# Designing a nanobody against a bacterial DUF503 domain-containing protein

The target, a DUF503 domain-containing protein: MHVGTCEIRLRLHQIDSLKAKRGICKSLVAQLRNRFNVSVSEVEHLDSKEYLGLGIGSVSSSKAVIDQSFMRILEVLSDDRRFEVEDYAQTYL

The starting nanobody (numbered sequentially, not by an antibody scheme): QVQLQESGGGLVQPGGSLRLSCAASGLTSSRYIWSWYRQAPGKERELVATTNIRTDSTQYADSVKGRFTISRDNAKNTVSLQMNSLKPEDTAVYYCNLFAFVSGKFQFYWGQGTQVTVSS

Predicted complex (target, then binder):
């Protein structure tokens, strides 16, 4: 059994309130959970209107499957116009 | 188009060192993240190291911490992996990987790989 984590920092575009950010975050988390076999939540930058820090966890018998999932998630996020991928870091436990 | 070319692989004795390099051609962005991956025969590909040109952040797999160092030369659009204290379990094909902002979005690019063999 392998467990992988991916932390992703997103730069948000022109957000006026934390309420608006939470709406984006809820939509994004639901989208990722529906499309991928992952656990996902906001884990950093909770009080920032400029950044959204996602934490993603995946479990599989294959590190390659986890790696593929994280790469596909990053591609999906890169196509979203509400934010930009600024950085990411992945680790296997 | 962006193309990646690895170099510097080879045969080395346990405890030895090698330096891998990867050069990007066709890269027009200053927004990218370099990674090194490796895959041993019959095993899964695994992440070795990453570095982000914008944030200057670096990360390493636990199996290589303290032995491997990722570095970059932004003027030459290259990334290097200095591998010290090499062990037989480091034997693998090493691939460079680039996650770069190109044509309005981030995309992944892969090199063809370079073989590293650690054997007495």

All structures and outcomes described here come from a structural model, so they are plausible predictions that no experiment has verified.

## 1. Q107R

With Q107R in the nanobody's CDR3, the modelled interface is essentially unchanged. The glutamine has no consistent partner, whereas the arginine lies against E75 and forms a salt bridge with D79, both on a target helix. Two backbone hydrogen bonds also appear, from binder R54 to the main chain of target E86 and from the main chain of binder F108 to target E75.

A positive side chain suits this acidic patch, but exposed salt bridges compete with water and may bring little net benefit. The starting design remains the template, the best design so far, on which the next mutant is built.

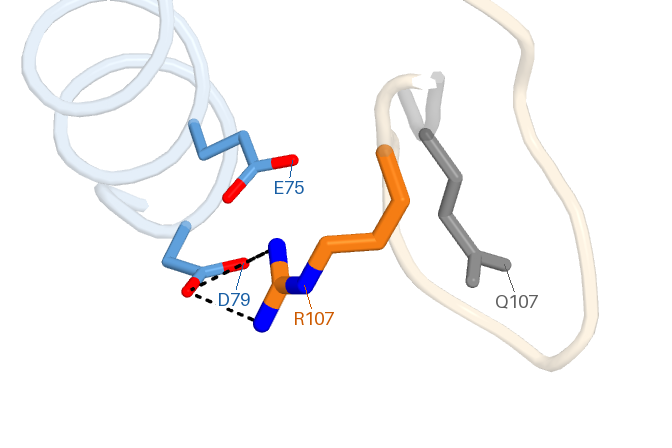
Q107R beside target E75 and D79, with the old side chain in gray, the new one in orange and target residues in blue. In every panel, a dashed line is a polar contact in that particular model; the text counts only contacts that most of the models share.

## 2. F99K/F106L

The CDR3 double mutant F99K/F106L makes the modelled interface deteriorate sharply. In the template, binder F99 rests against target L74 and Y88, bridging a helix and a strand, while binder F106 only grazes target S78 and V85.

The model cannot place the mutant reliably, so there are no new contacts to read. Putting a charged lysine against a hydrophobic surface is a plausible cause, but the two mutations cannot be separated here. Neither is kept.

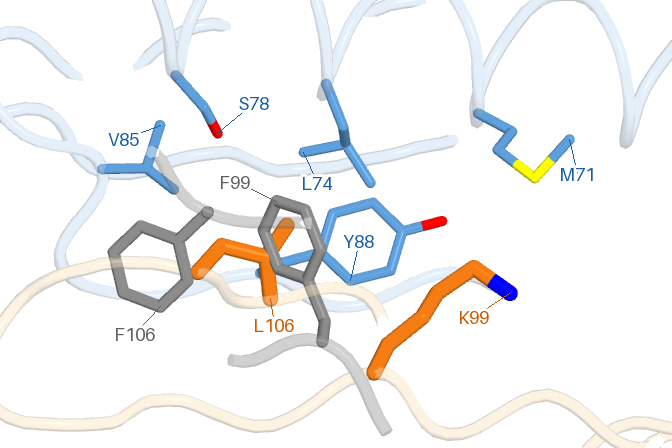
F99K/F106L, shown with target M71, L74, S78, V85 and Y88.

## 3. F99V/F108K

The modelled interface deteriorates with F99V/F108K, also in CDR3. Both original rings touch target L74, and binder F108 additionally covers M71 and E75 of the same helix.

Valine is hydrophobic but much shorter than phenylalanine. Lysine might in principle pair with target E75, but it offers no flat face for the neighbouring methionine and leucine. Either loss could matter, and the mutant has no dependable pose to settle the question. The template stays.

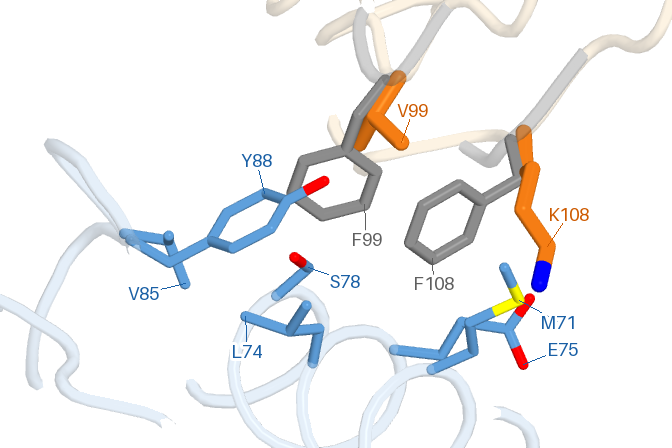
F99V/F108K laid onto the template's pose, with target M71, L74, E75, S78, V85 and Y88.

## 4. F99L/F108Y

F99L/F108Y causes a large deterioration of the modelled interface, and the nanobody's position is again uncertain. Both mutations are conservative: leucine keeps the hydrophobic character at binder position 99, and tyrosine keeps the ring at 108.

The surface around target M71, L74 and Y88 may therefore be selective for shape. Leucine lacks a flat ring, and tyrosine adds a hydroxyl that needs room and a polar partner. We cannot tell which is responsible, and both are discarded.

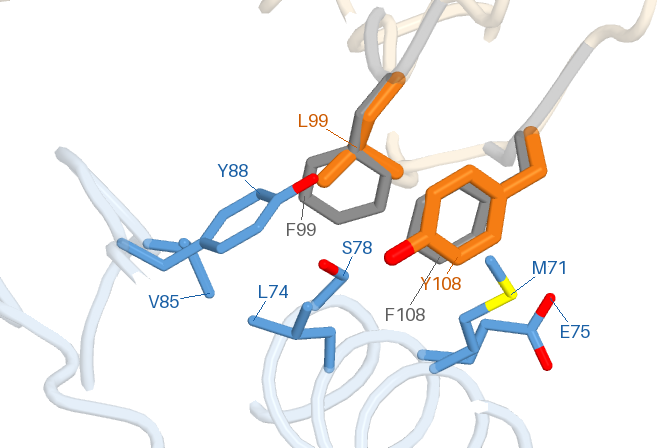
F99L/F108Y superposed on the template's pose, with target M71, L74, E75, S78, V85 and Y88.

## 5. S57K

S57K, in CDR2, leaves the modelled interface about where it was. The serine forms a hydrogen bond with D87 on a target strand, but the lysine finds no lasting contact despite its complementary charge.

Elsewhere, binder Y37 gains contact with target D67, binder N52 loses its bond to the backbone of target E86, and binder Q59 leaves target A89. Placing opposite charges near each other evidently does not guarantee a salt bridge. The mutation is not adopted.

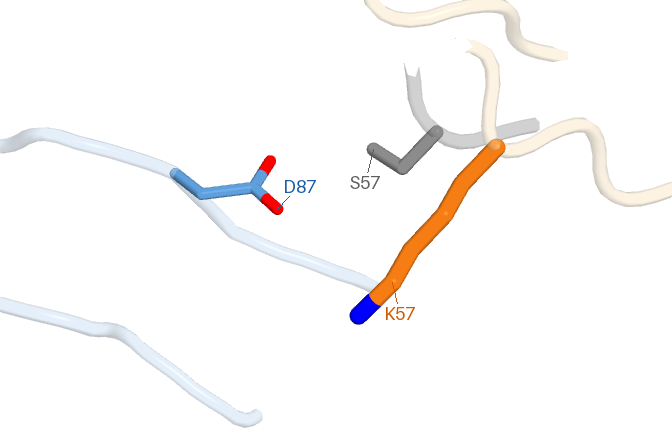
S57K next to target D87.

## 6. F108N

On its own, F108N makes the modelled interface deteriorate severely. It replaces the CDR3 ring that covers target M71, L74 and E75 with a small polar amide, and no trustworthy pose results.

Because this is a single mutation, it shows that binder F108 matters in its own right. The likely reason is that the ring buries a nonpolar stretch of the helix that asparagine cannot cover. The template retains F108.

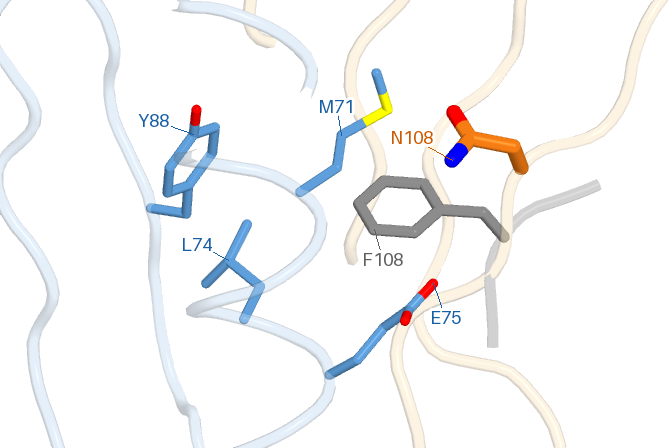
F108N, with target M71, L74, E75 and Y88.

## 7. S57R

The modelled interface improves with S57R in CDR2. Where serine offers one hydrogen bond to target D87, arginine forms a salt bridge with that residue, lies along it and A89, and bonds to the backbone of target Y88. As in the lysine mutant, binder Y37 gains target D67 and binder Q59 loses target A89.

Since lysine brings no gain here, charge alone is an unlikely explanation. Arginine's flat guanidinium group has several hydrogen-bond donors, which probably lets it engage a carboxylate and the main chain together. This mutant becomes the template.

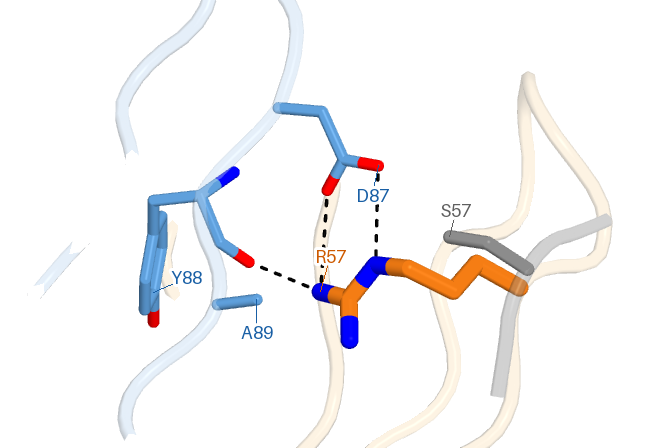
S57R alongside target D87, Y88 and A89.

## 8. F106K/Q107R

Adding F106K/Q107R to CDR3 improves the modelled interface. In the current template, binder F106 leans on target V85, and the lysine replaces this contact with a hydrogen bond to the V85 backbone. Binder R107 again meets target E75 and pairs with D79.

Nearby, binder K105 reaches target D79, the backbone of binder F108 bonds to target E75, and binder R54 settles against target E86. Framework residues Y37 and L47 lose their contacts with target D67 and Q90, respectively.

A more positive loop plausibly suits this acidic region. Q107R alone made little difference in the starting design, which points to K106 or to the combination, although the template has changed since then. Both mutations are carried forward.

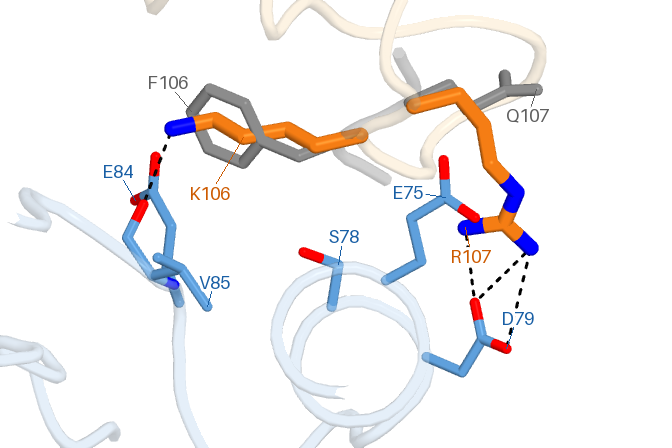
F106K/Q107R among target E75, S78, D79, E84 and V85.

## 9. N52G

A steep deterioration of the modelled interface follows N52G in CDR2. The asparagine sits against target D87 and forms hydrogen bonds with both D87 and the backbone of E86. Glycine, with no side chain, makes only a faint contact with target Y88.

The nanobody shifts. Binder R57 loses its bond to the target Y88 backbone, and binder R54 loses its salt bridge to target E84. New contacts, including a salt bridge from binder E46 to target K63, do not compensate. The asparagine probably holds CDR2 in register with the strand, and it stays in the template.

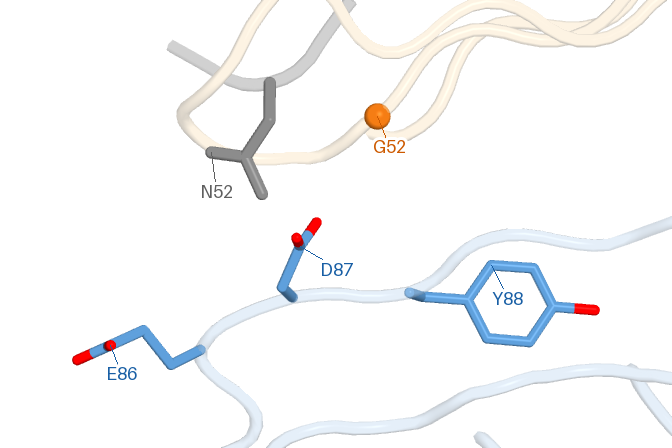
N52G, with target E86, D87 and Y88.

## 10. I33A

Under the CDR1 mutation I33A, the modelled interface deteriorates. Alanine still touches target Y88, as isoleucine does, but three CDR2 contacts disappear: binder N52 with the target E86 backbone, binder R54 with target E84, and the close fit of binder R57 against target D87. Binder E44 gains a contact with target A64.

Isoleucine's bulk may both cover the tyrosine and support the adjacent loop, so a contact can survive while its surroundings loosen. The template is unchanged.

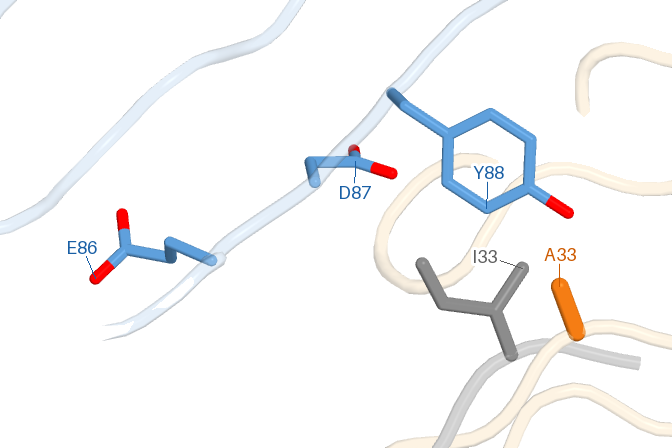
I33A near target E86, D87 and Y88.

## 11. R57S

Reverting CDR2 with R57S makes the modelled interface deteriorate greatly. The salt bridge to target D87 and the bond to the target Y88 backbone both vanish, and serine only brushes D87. Binder Q59 regains target A89, which is evidently a poor substitute.

The reversion shows that the arginine still matters after the CDR3 mutations, and R57 is retained.

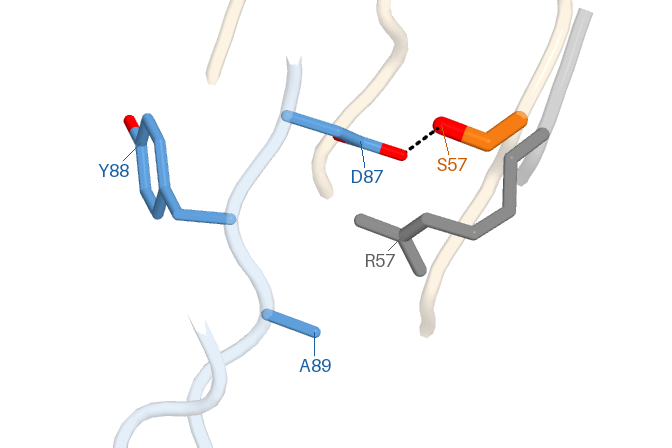
R57S, with target D87, Y88 and A89.

## 12. T55N

T55N, also in CDR2, leads to a major deterioration of the modelled interface. Threonine only skims target R9 and D87, and asparagine has no regular partner, so direct contacts explain little.

The changes lie elsewhere. Binder N52 loses its bond to the target E86 backbone, and binder R31 trades its salt bridge with target E84 for a bond to the target V85 backbone, among other rearrangements. Threonine's branched side chain may help shape the loop, though this is only an inference. The mutation is dropped.

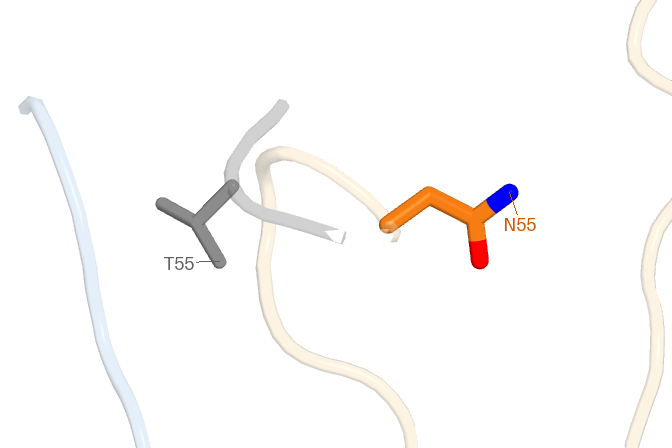
T55N, with the previous binder laid onto the new pose and no target residue near enough to draw.

## 13. F99T

With the single CDR3 mutation F99T, the modelled interface deteriorates drastically and the model finds no reliable placement. In this template, the phenylalanine touches target L74, V85 and Y88, a hydrophobic cluster that a small, partly polar threonine is unlikely to fill.

This mutant isolates binder position 99. The earlier results with lysine, valine and leucine are consistent with a need for the ring, although each came with a second mutation. F99 stays.

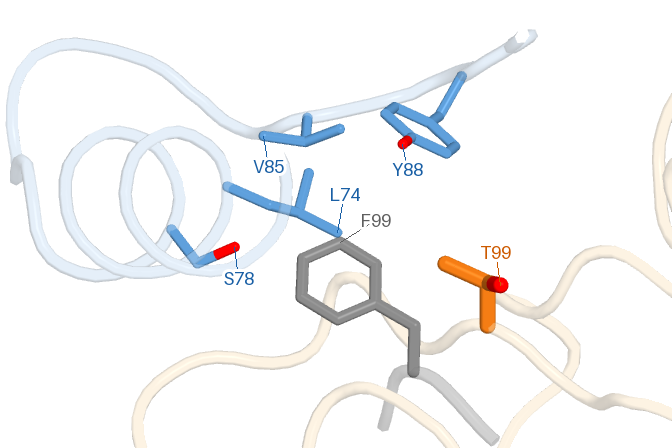
F99T, with target L74, S78, V85 and Y88.

## 14. F101Y

F101Y, in CDR3, improves the modelled interface. Both rings make only marginal contact with target E84, and no new interaction appears. In fact, binder K105 loses its contacts with target D79, and binder E44 loses a hydrogen bond to target S62.

The contacts do not explain this gain. A hydroxyl may simply suit a mostly exposed position near an acidic residue. The mutant becomes the template.

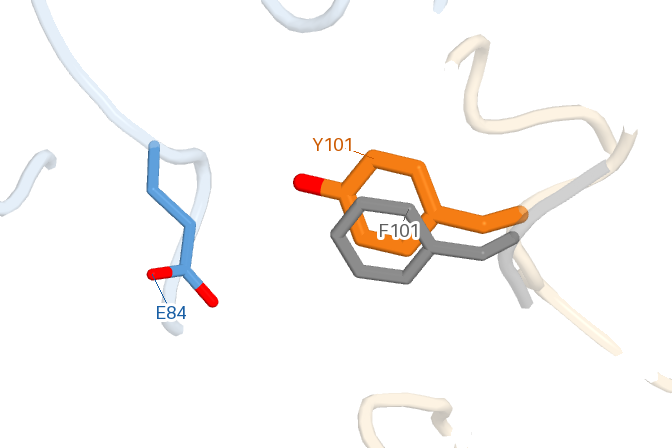
F101Y beside target E84.

## 15. K106F

The modelled interface deteriorates when K106F restores the original CDR3 residue. The binder's main chain at this position bonds to target S78 in both designs, but the lysine's hydrogen bond to the target V85 backbone is lost, and the ring rests on S78 instead. In the framework, binder E44 leaves target K63 and bonds to S62.

This isolates a contribution from K106, since R107 is present in both designs. The site seems to favor a long, positive hydrogen-bond donor over a ring, and the lysine is kept.

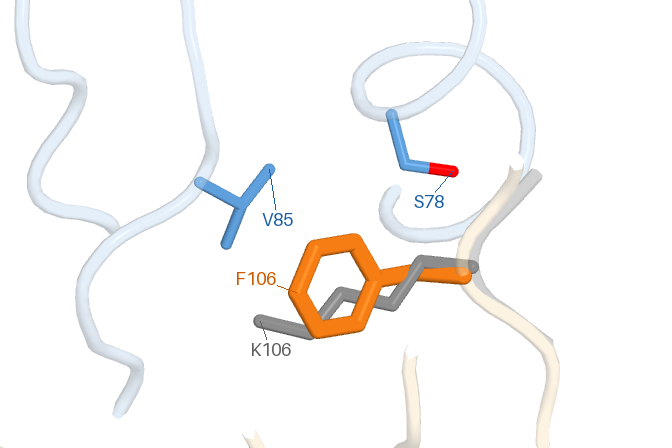
K106F, with target S78 and V85.

## 16. Y101D

Y101D makes no appreciable difference to the modelled interface. The CDR3 aspartate gives up the tyrosine's slight contact with target E84. Meanwhile, binder K106 forms a salt bridge with E84, and binder E44 bonds to target S62.

Binder position 101 therefore does not appear to need a ring. Tyrosine and aspartate are both more polar than the original phenylalanine, which fits the idea of an exposed site without proving it. The template keeps Y101.

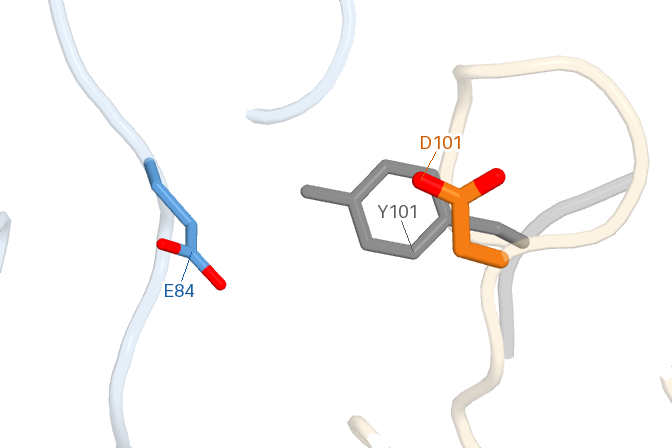
Y101D near target E84.

## The resulting design

The best design is mutant 14, which carries S57R/F101Y/F106K/Q107R. Its modelled interface improves greatly over that of the starting nanobody, and the model places it with confidence.

Its sequence: QVQLQESGGGLVQPGGSLRLSCAASGLTSSRYIWSWYRQAPGKERELVATTNIRTDRTQYADSVKGRFTISRDNAKNTVSLQMNSLKPEDTAVYYCNLFAYVSGKKRFYWGQGTQVTVSS

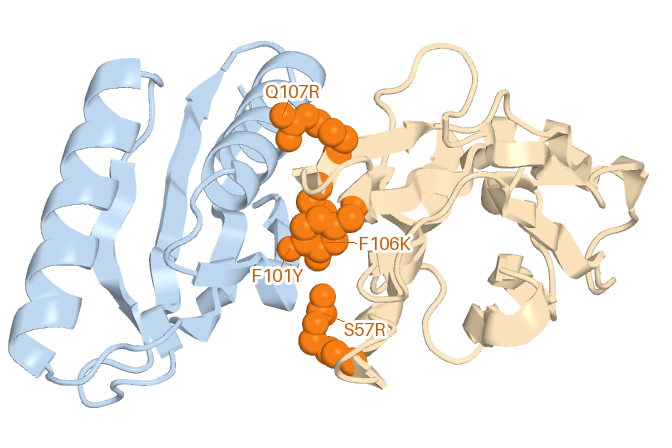
The whole final complex, with the target in pale blue, the binder in pale orange and the side chains that differ from the start as orange spheres.

## What this target wants from a binder

The predictions favor a hydrophobic core over target M71, L74, V85 and Y88. Binder F99 and F108 carry it, supported by I33 and framework W110. Every mutant that replaces either phenylalanine fares worse, including the conservative pair, and shrinking I33 to alanine is also unfavorable.

Along the target strand from E84 to Y88, the model favors precisely placed hydrogen bonds. Binder N52 engages target E86 and D87, and binder R57 engages target D87 and the Y88 backbone, a role that neither lysine nor serine fills. Binder T55 is best preserved despite its modest direct contact.

Positive side chains suit the acidic rim in the model. Binder K106 bonds to the target V85 backbone, binder R31 and R54 pair with target E84, and binder R107 pairs with target D79, although R107 shows no benefit alone. Binder position 101 accepts tyrosine or aspartate.

The predictions argue against small or polar residues in the core, against disturbing binder N52 or T55, and against assuming that an added charge will help wherever the target carries the opposite one.